Engineer: The target is a DNA-directed RNA polymerase from a marine sediment metagenome, possibly just one domain: MMLSIHNMLLPSCGEPIVTPTLDMVFGCYYLTTISPGAKGEGTILGSFGEAKLTYELGAIDLRAEIEVRDQQRGGQRVRTSVGRIIFNEVLPPKLDFYNKAIDKSSLKQIVTDCYRLLSNEDMAAVLDDLKQLGFYYATKSVDCFLVLALVA

The starting minibinder is: GPDDDDDDDEELNKLMAEFPKLMDELRRLVIELYKKIKNGASPKEIKKLLKKIYKTIIKGIKTLIKIIKKMLQ

Here is the predicted structure of the unmutated complex.
């Protein structure tokens, strides 16, 4: 007996409709893990936008733990990373800020939560954004590792 | 089936967690190496560090191969 793709994607008891791909999970996990001792660790910044700019200028590492005001959530100070900020930016504004390393189960839950909140078109856009994000940072992480290995 | 996914998810999570740790370790060791060379560390200290760097690179490559094999399933 062969299971169809339709049967595997249909929810039965709140199970996720779409299973994240391996490269999605790998890239998203890399992006959201904290690198202890990374450049700029402990930097205090006034907004998520300022944090991203500081990273783009090379003053802090993508995965450094920093302290940033979350302007959308009342200016609450959070200890996070630019990587986590970038990840959360592809999500609907209604979702809370996911301030943790995003493994496969977390990503499944996020996709399920997005599905409950969004139209089919908006859901497709979020899934495509997550796919692009995961692929990009999976590639970047491997490239960074290979560069480090070559200079050693 | 769905039951198989839990065991694969745990192994996948281990691999996904291991690679960033190995990259962080390699970066730290490379930075330490350049500092020791600049500060005139002994050849013995430098050789010890290079051996550790080599081991970390090999672990990273092995981890990547395992991840790529899972991607090709």
């Amino acid at each position: 007996m062969m299971l169809s793709i339709h049967n595997m994607l249909l929810p039965s008891c709140g199970e996720p409709i779409v299973t994240p791909t391996l490269d999605m999970v790998f890239g998203c996990y890399y992006l959201t893990t904290i690198s202890p001792g990374a450049k700029g660790e402990g930097t205090i910044l006034g907004s998520f936008g300022e944090a991203k700019l500081t990273y783009e200028l090379g003053a802090i590492d993508l995965r450094a733990e920093i302290e940033v005001r979350d302007q959308q959530r009342g200016g609450q100070r959070v200890r996070t990373s630019v990587g986590r900020i970038i990840f959360n930016e592809v999500l609907p504004p209604k979702l809370d800020f996911y301030n943790k390393a995003i493994d496969k189960s977390s990503l499944k839950q996020i996709v399920t939560d997005c599905y409950r909140l969004l139209s089919n078109e908006d859901m497709a856009a979020v899934l495509d954004d997550l796919k692009q994000l995961g692929f990009y940072y999976a590639t970047k992480s491997v490239d960074c590792f290979l560069v480090l290995a070559l200079v050693a | 089936g769905p039951d198989d996914d839990d065991d694969d998810d745990e192994e996948l999570n281990k691999l996904m967690a291991e690679f960033p740790k190995l990259m962080d370790e390699l970066r730290r060791l490379v930075i330490e190496l350049y500092k020791k060379i600049k500060n005139g560390a002994s050849p013995k200290e430098i050789k010890k560090l290079l051996k550790k760097i080599y081991k970390t690179i090999i672990k990273g490559i092995k981890t990547l191969i395992k991840i790529i094999k899972k991607m090709l399933q």

Where is the site?

Analyst: On target helices bearing L22 to Y30, K104 to K108 and S141 to V151, plus loop residues including R63 and D103. Every structure and binding effect here is a computational judgement, not a measurement. The two-helix starting binder has no reliable pose, so its contacts are unknown.

Engineer: Does the N13->I, F19->E, R27->V variant bind less well than the start?

Analyst: Yes, less well by prediction. It remains unplaced, so contacts offer no explanation.

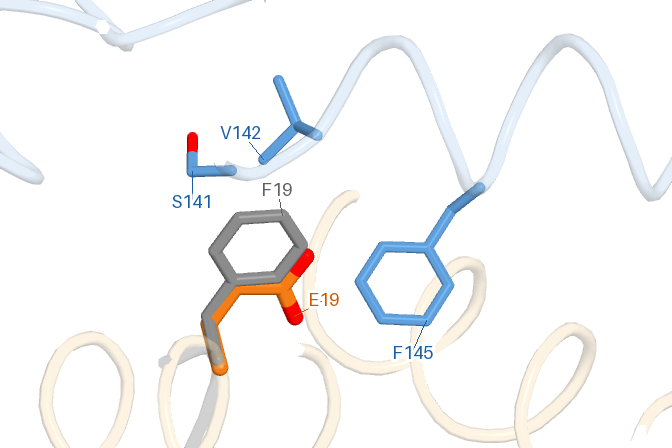
F19->E near target S141, V142 and F145, with the old binder overlaid on the new pose, old side chain gray, new orange and target residues blue. The close-ups each come from a single predicted structure, whose polar contacts are dashed; the description keeps to bonds found in a majority of the models.

Engineer: Is the F19->L, K70->R variant a weaker or stronger partner?

Analyst: Weaker, the model suggests, again without a dependable pose.

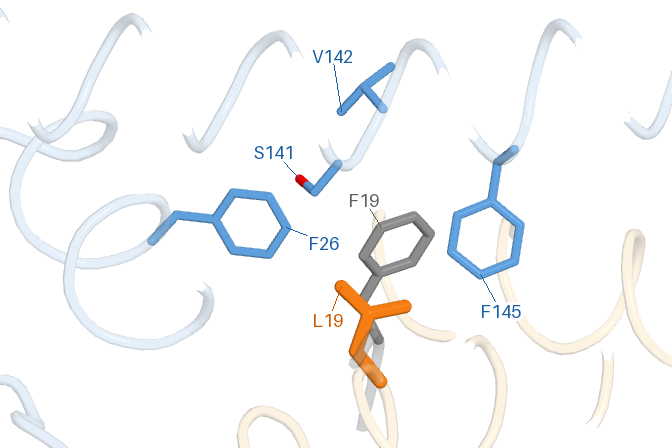
F19->L near target F26, S141, V142 and F145.

Engineer: Would D9->E with I67->V be a step backward?

Analyst: No, the prediction is more like standing still. Both edits are conservative, and the pose stays uncertain.

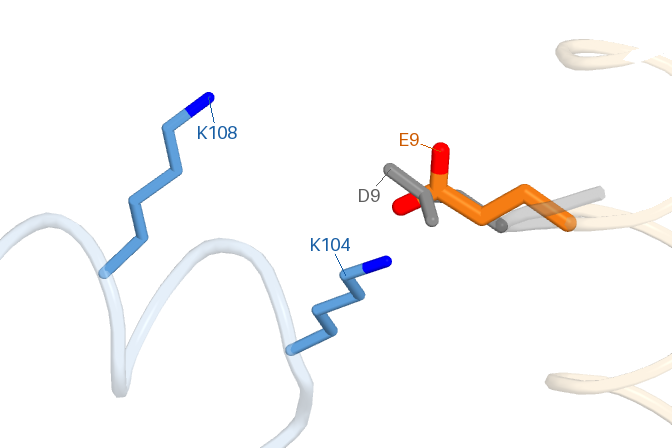
D9->E near target K104 and K108.

Engineer: Rate D9->I, R27->K and I61->W: helps, hurts or neutral?

Analyst: Hurts, as computed, with no trustworthy pose to show why. The start remains the current lead.

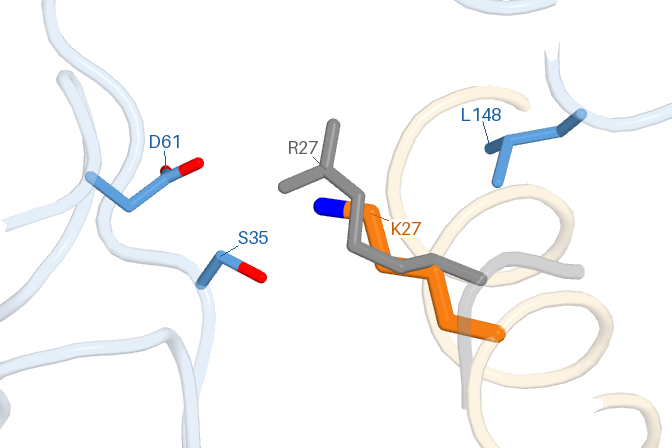
R27->K near target S35, D61 and L148.

Engineer: Is the P20->V, R27->K, M71->Y variant going to bind worse?

Analyst: No, far better in the model, and it becomes the current lead. A clear pose emerges: V20 rests against target Y29, and K27 forms a salt bridge with target D61. Y71 contacts target T21 and L22 and hydrogen-bonds to the backbone of target P20 and L22. Proline disrupts helices, so removing it may steady the first helix, though no edit is isolated.

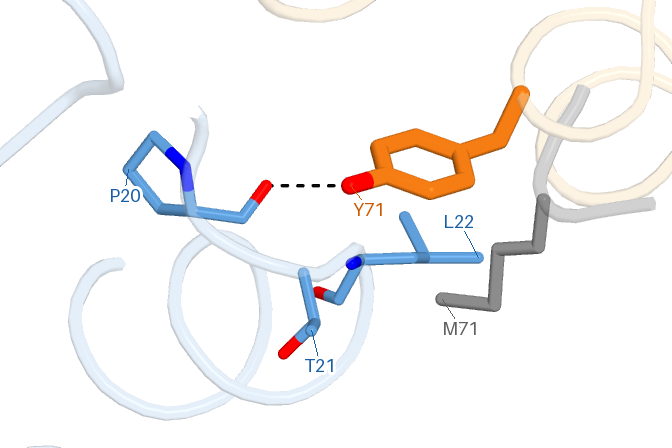
M71->Y near target P20, T21 and L22, with the old binder overlaid on the new pose.

Engineer: Binder A17 grazes target Y29, and I67 leans on target L22. Does A17->S with I67->V favour or disfavour binding?

Analyst: Neither, by prediction. S17 still grazes Y29, while the shorter V67 hardly reaches L22, suggesting that contact contributes little.

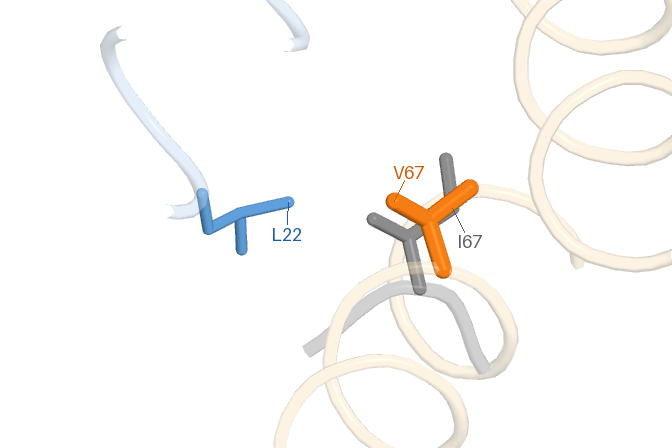
I67->V near target L22.

Engineer: Binder M16 lies against target V25, F26 and Y29, with A17 and Y71 as before. Does M16->W, A17->W, Y71->W bind less well than the current lead?

Analyst: Yes, far less well in the model, and the pose becomes unreliable. Three bulky indole rings may be more than this surface accommodates.

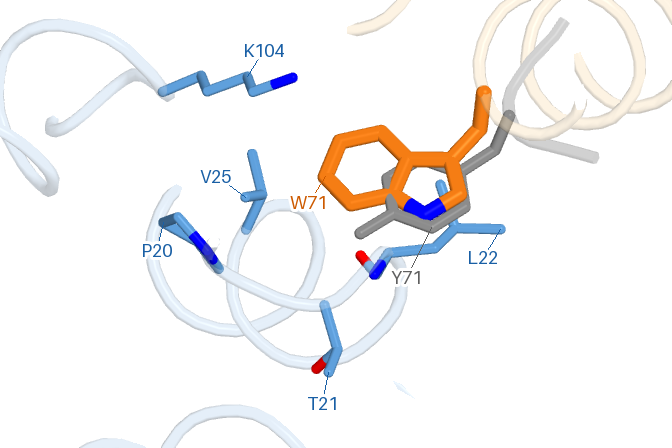
Y71->W near target P20, T21, L22, V25 and K104.

Engineer: Next are M16->I, I57->P and I61->Y. Binder I57 contacts target A149, and I61 brushes target F145. Weaker or stronger?

Analyst: Weaker, it appears from the prediction. I16 and P57 keep the old partners and Y61 meets target F145, L146 and A149, but Y71 loses its hydrogen bond to target P20. Proline within the second helix may outweigh the added packing.

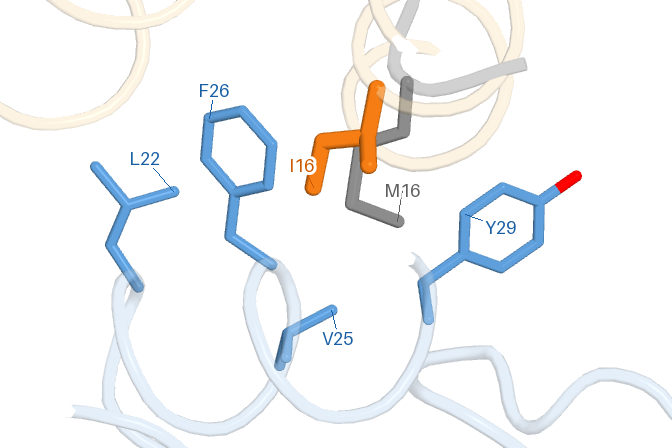
M16->I near target L22, V25, F26 and Y29.

Engineer: Binder K14 has no lasting target contact, while I57 sits on target A149. Would K14->R with I57->T be a step backward?

Analyst: No, predicted binding stands about still. R14 stays unengaged and T57 touches target F145 and A149, so a smaller, more polar residue seems tolerable there. The current lead stays.

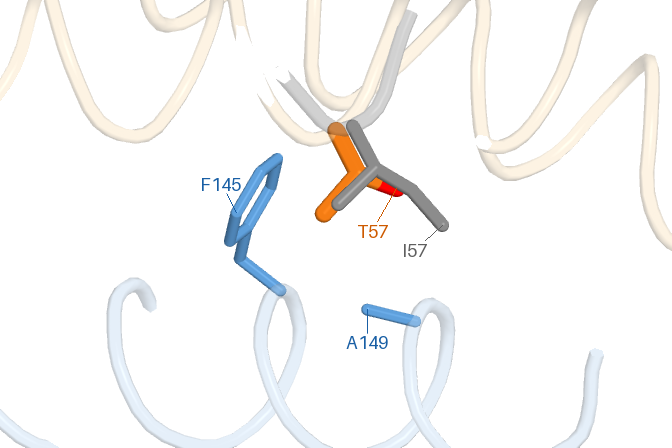
I57->T near target F145 and A149.

Engineer: Rate M16->Y with I68->E. M16 covers target V25, F26 and Y29, and I68 skims target L22.

Analyst: Hurts, by prediction, leaving no dependable pose. A rigid ring may fit poorly at 16, or glutamate may dislike its greasy surroundings.

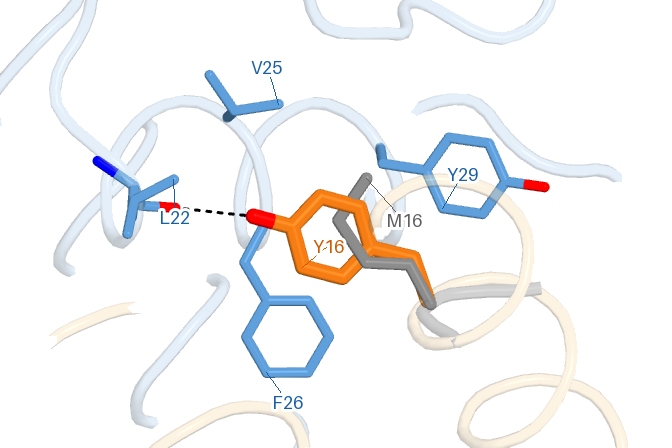
M16->Y near target L22, V25, F26 and Y29.

Engineer: Binder L26 nestles against target F145 and L148, and I57 against A149. Is L26->Q with I57->T going to bind worse?

Analyst: No, far better as computed, making it the current lead. Q26 keeps both contacts and adds a hydrogen bond to target F145's backbone, while T57 stays on A149. Binder V20, K27 and I61 gain packing, though D9's salt bridge and one Y71 hydrogen bond go. Since the earlier T57 variant is neutral, glutamine is the likelier contributor, its amide perhaps fixing the helix in place.

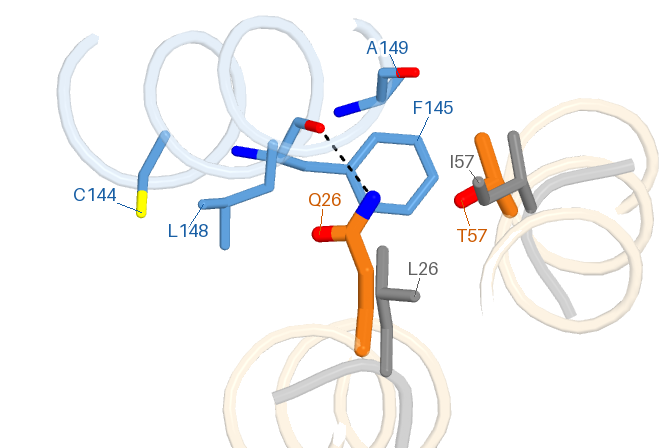
L26->Q and I57->T near target C144, F145, L148 and A149.

Engineer: Binder Y34 and K70 have no persistent contacts, and I67 meets target L22. Do Y34->L, I67->M and K70->N favour or disfavour binding?

Analyst: They favour predicted binding, and all carry forward. L34 and N70 remain unengaged, while M67 reaches target F26. Binder D9 regains its salt bridge with target K108, N13 hydrogen-bonds to target K104's backbone, and M16 adds target D103. Flexible methionine may suit the aromatic patch, but the credit can't be divided.

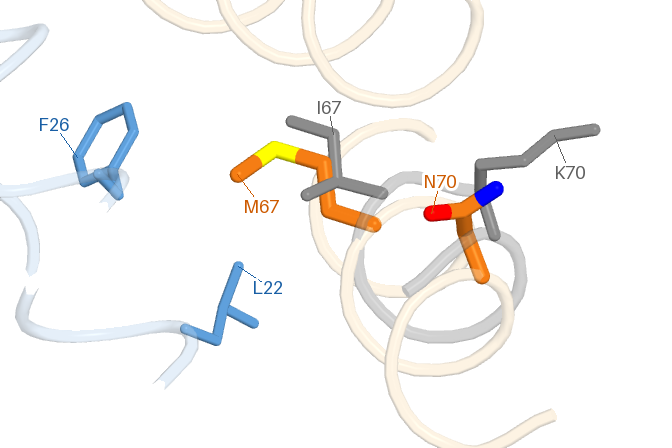
I67->M and K70->N near target L22 and F26.

Engineer: Binder F19 touches target F26 and F145, and M23 touches those plus Y30 and S141. Does F19->V with M23->Q bind less well?

Analyst: Yes, less well in the model. V19 loses F145, and Q23 hydrogen-bonds to S141's backbone but loses F26 and Y30. Binder D9 and N13 also lose links to target K104 and K108. One new hydrogen bond probably cannot repay the lost aromatic packing.

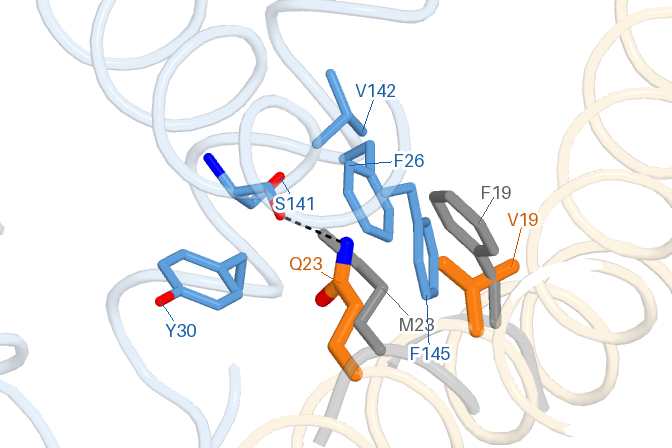
M23->Q and F19->V near target F26, Y30, S141, V142 and F145.

Engineer: Binder M16 now spans target V25, F26, Y29 and D103, and I53 touches target A152. Is M16->V with I53->M weaker or stronger?

Analyst: Much weaker, the prediction says. M53 keeps A152, but V16 reaches only F26 and Y29. Binder Q26 loses its hold on target F145, and K27 nears the like-charged target R63. Valine may be too short, letting the helix shift.

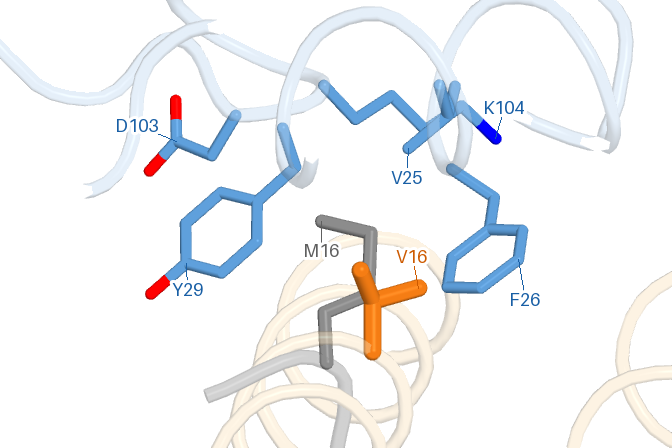
M16->V near target V25, F26, Y29, D103 and K104.

Engineer: Binder V20 contacts target F26 and Y29, Q26 holds target F145 and L148, and I61 meets F145. Would V20->P, Q26->R and I61->M be a step backward?

Analyst: Yes, modelled binding worsens sharply, and no reliable pose survives. Proline may distort the helix, and arginine may not fit where glutamine does.

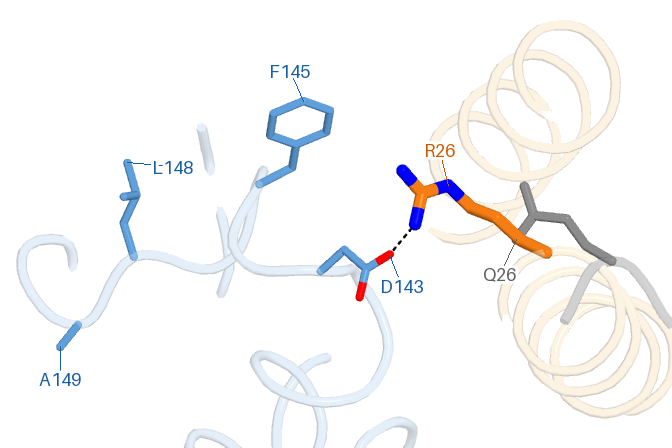
Q26->R near target D143, F145, L148 and A149.

Engineer: Rate D8->K with Y71->D. Binder D8 has no regular partner, while Y71 touches target T21 and L22 and hydrogen-bonds to target P20's backbone.

Analyst: Helps, by prediction, and this becomes the current lead. K8 is unengaged and D71 keeps only L22, so contacts don't explain the gain. The tyrosine's hydrogen bond seems dispensable.

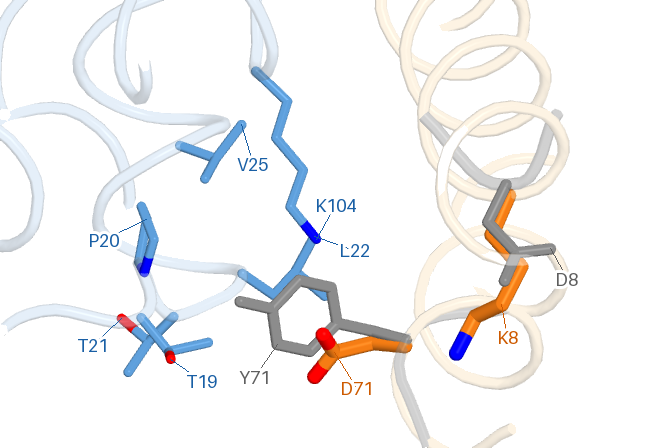
Y71->D and D8->K near target T19, P20, T21, L22, V25 and K104.

Engineer: Binder N13 hydrogen-bonds to target D103 and K104, Q26 to target F145, and L33 grazes target V151. Is N13->L, Q26->L, L33->F going to bind worse?

Analyst: Yes, worse as computed. L13 moves to target Y29, L26 contacts target F145, L148 and A149, and F33 finds no steady partner. Neither leucine side chain can hydrogen-bond, which plausibly explains the decline.

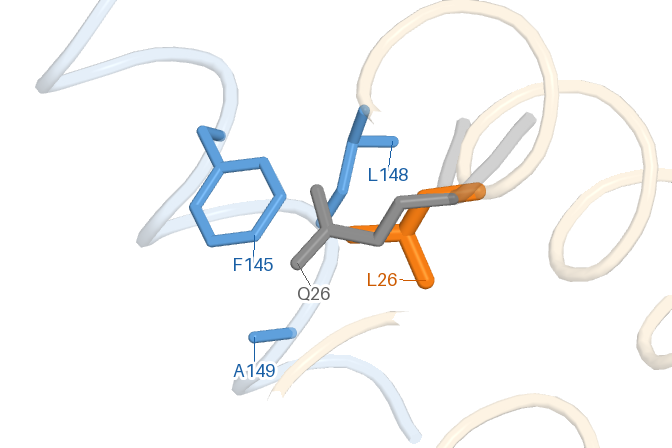
Q26->L near target F145, L148 and A149.

Engineer: Which design is best overall?

Analyst: The D8->K, Y71->D variant, which also carries P20->V, L26->Q, R27->K, Y34->L, I57->T, I67->M and K70->N. It has a confident modelled interface and is predicted to bind far better than the start: GPDDDDDKDEELNKLMAEFVKLMDEQKRLVIELLKKIKNGASPKEIKKLLKKIYKTTIKGIKTLIKMIKNDLQ

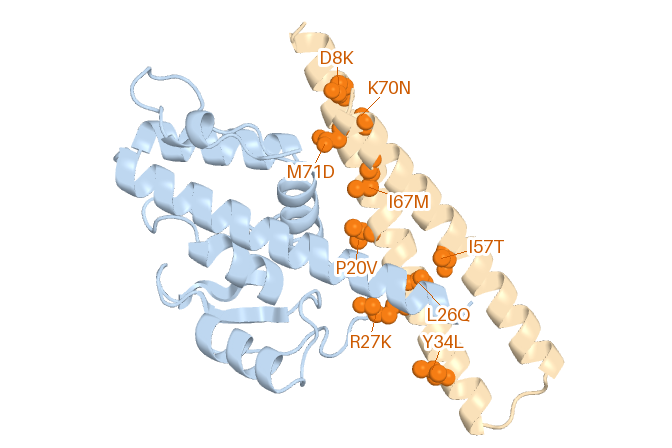
The final complex, target pale blue and binder pale orange, with side chains that differ from the start as orange spheres.

Engineer: What does this target want from a binder?

Analyst: The predictions favour a hydrophobic centre: binder M16, F19, V20, M23 and M67 over target V25, F26, Y29, Y30 and F145. Binder V30, L50, I53 and T57 extend the packing along target L148 to A152.

They also favour precisely placed polar groups: binder Q26 to target F145's backbone, N13 to target D103 and K104, and the acidic D9 and D24 to target K104, K108 and R63.

Mostly on evidence from combined edits, they argue against proline within either helix, aromatic or branched replacements for M16, shrinking F19, a polar residue at 23, and trading the amides at 13 and 26 for hydrocarbon.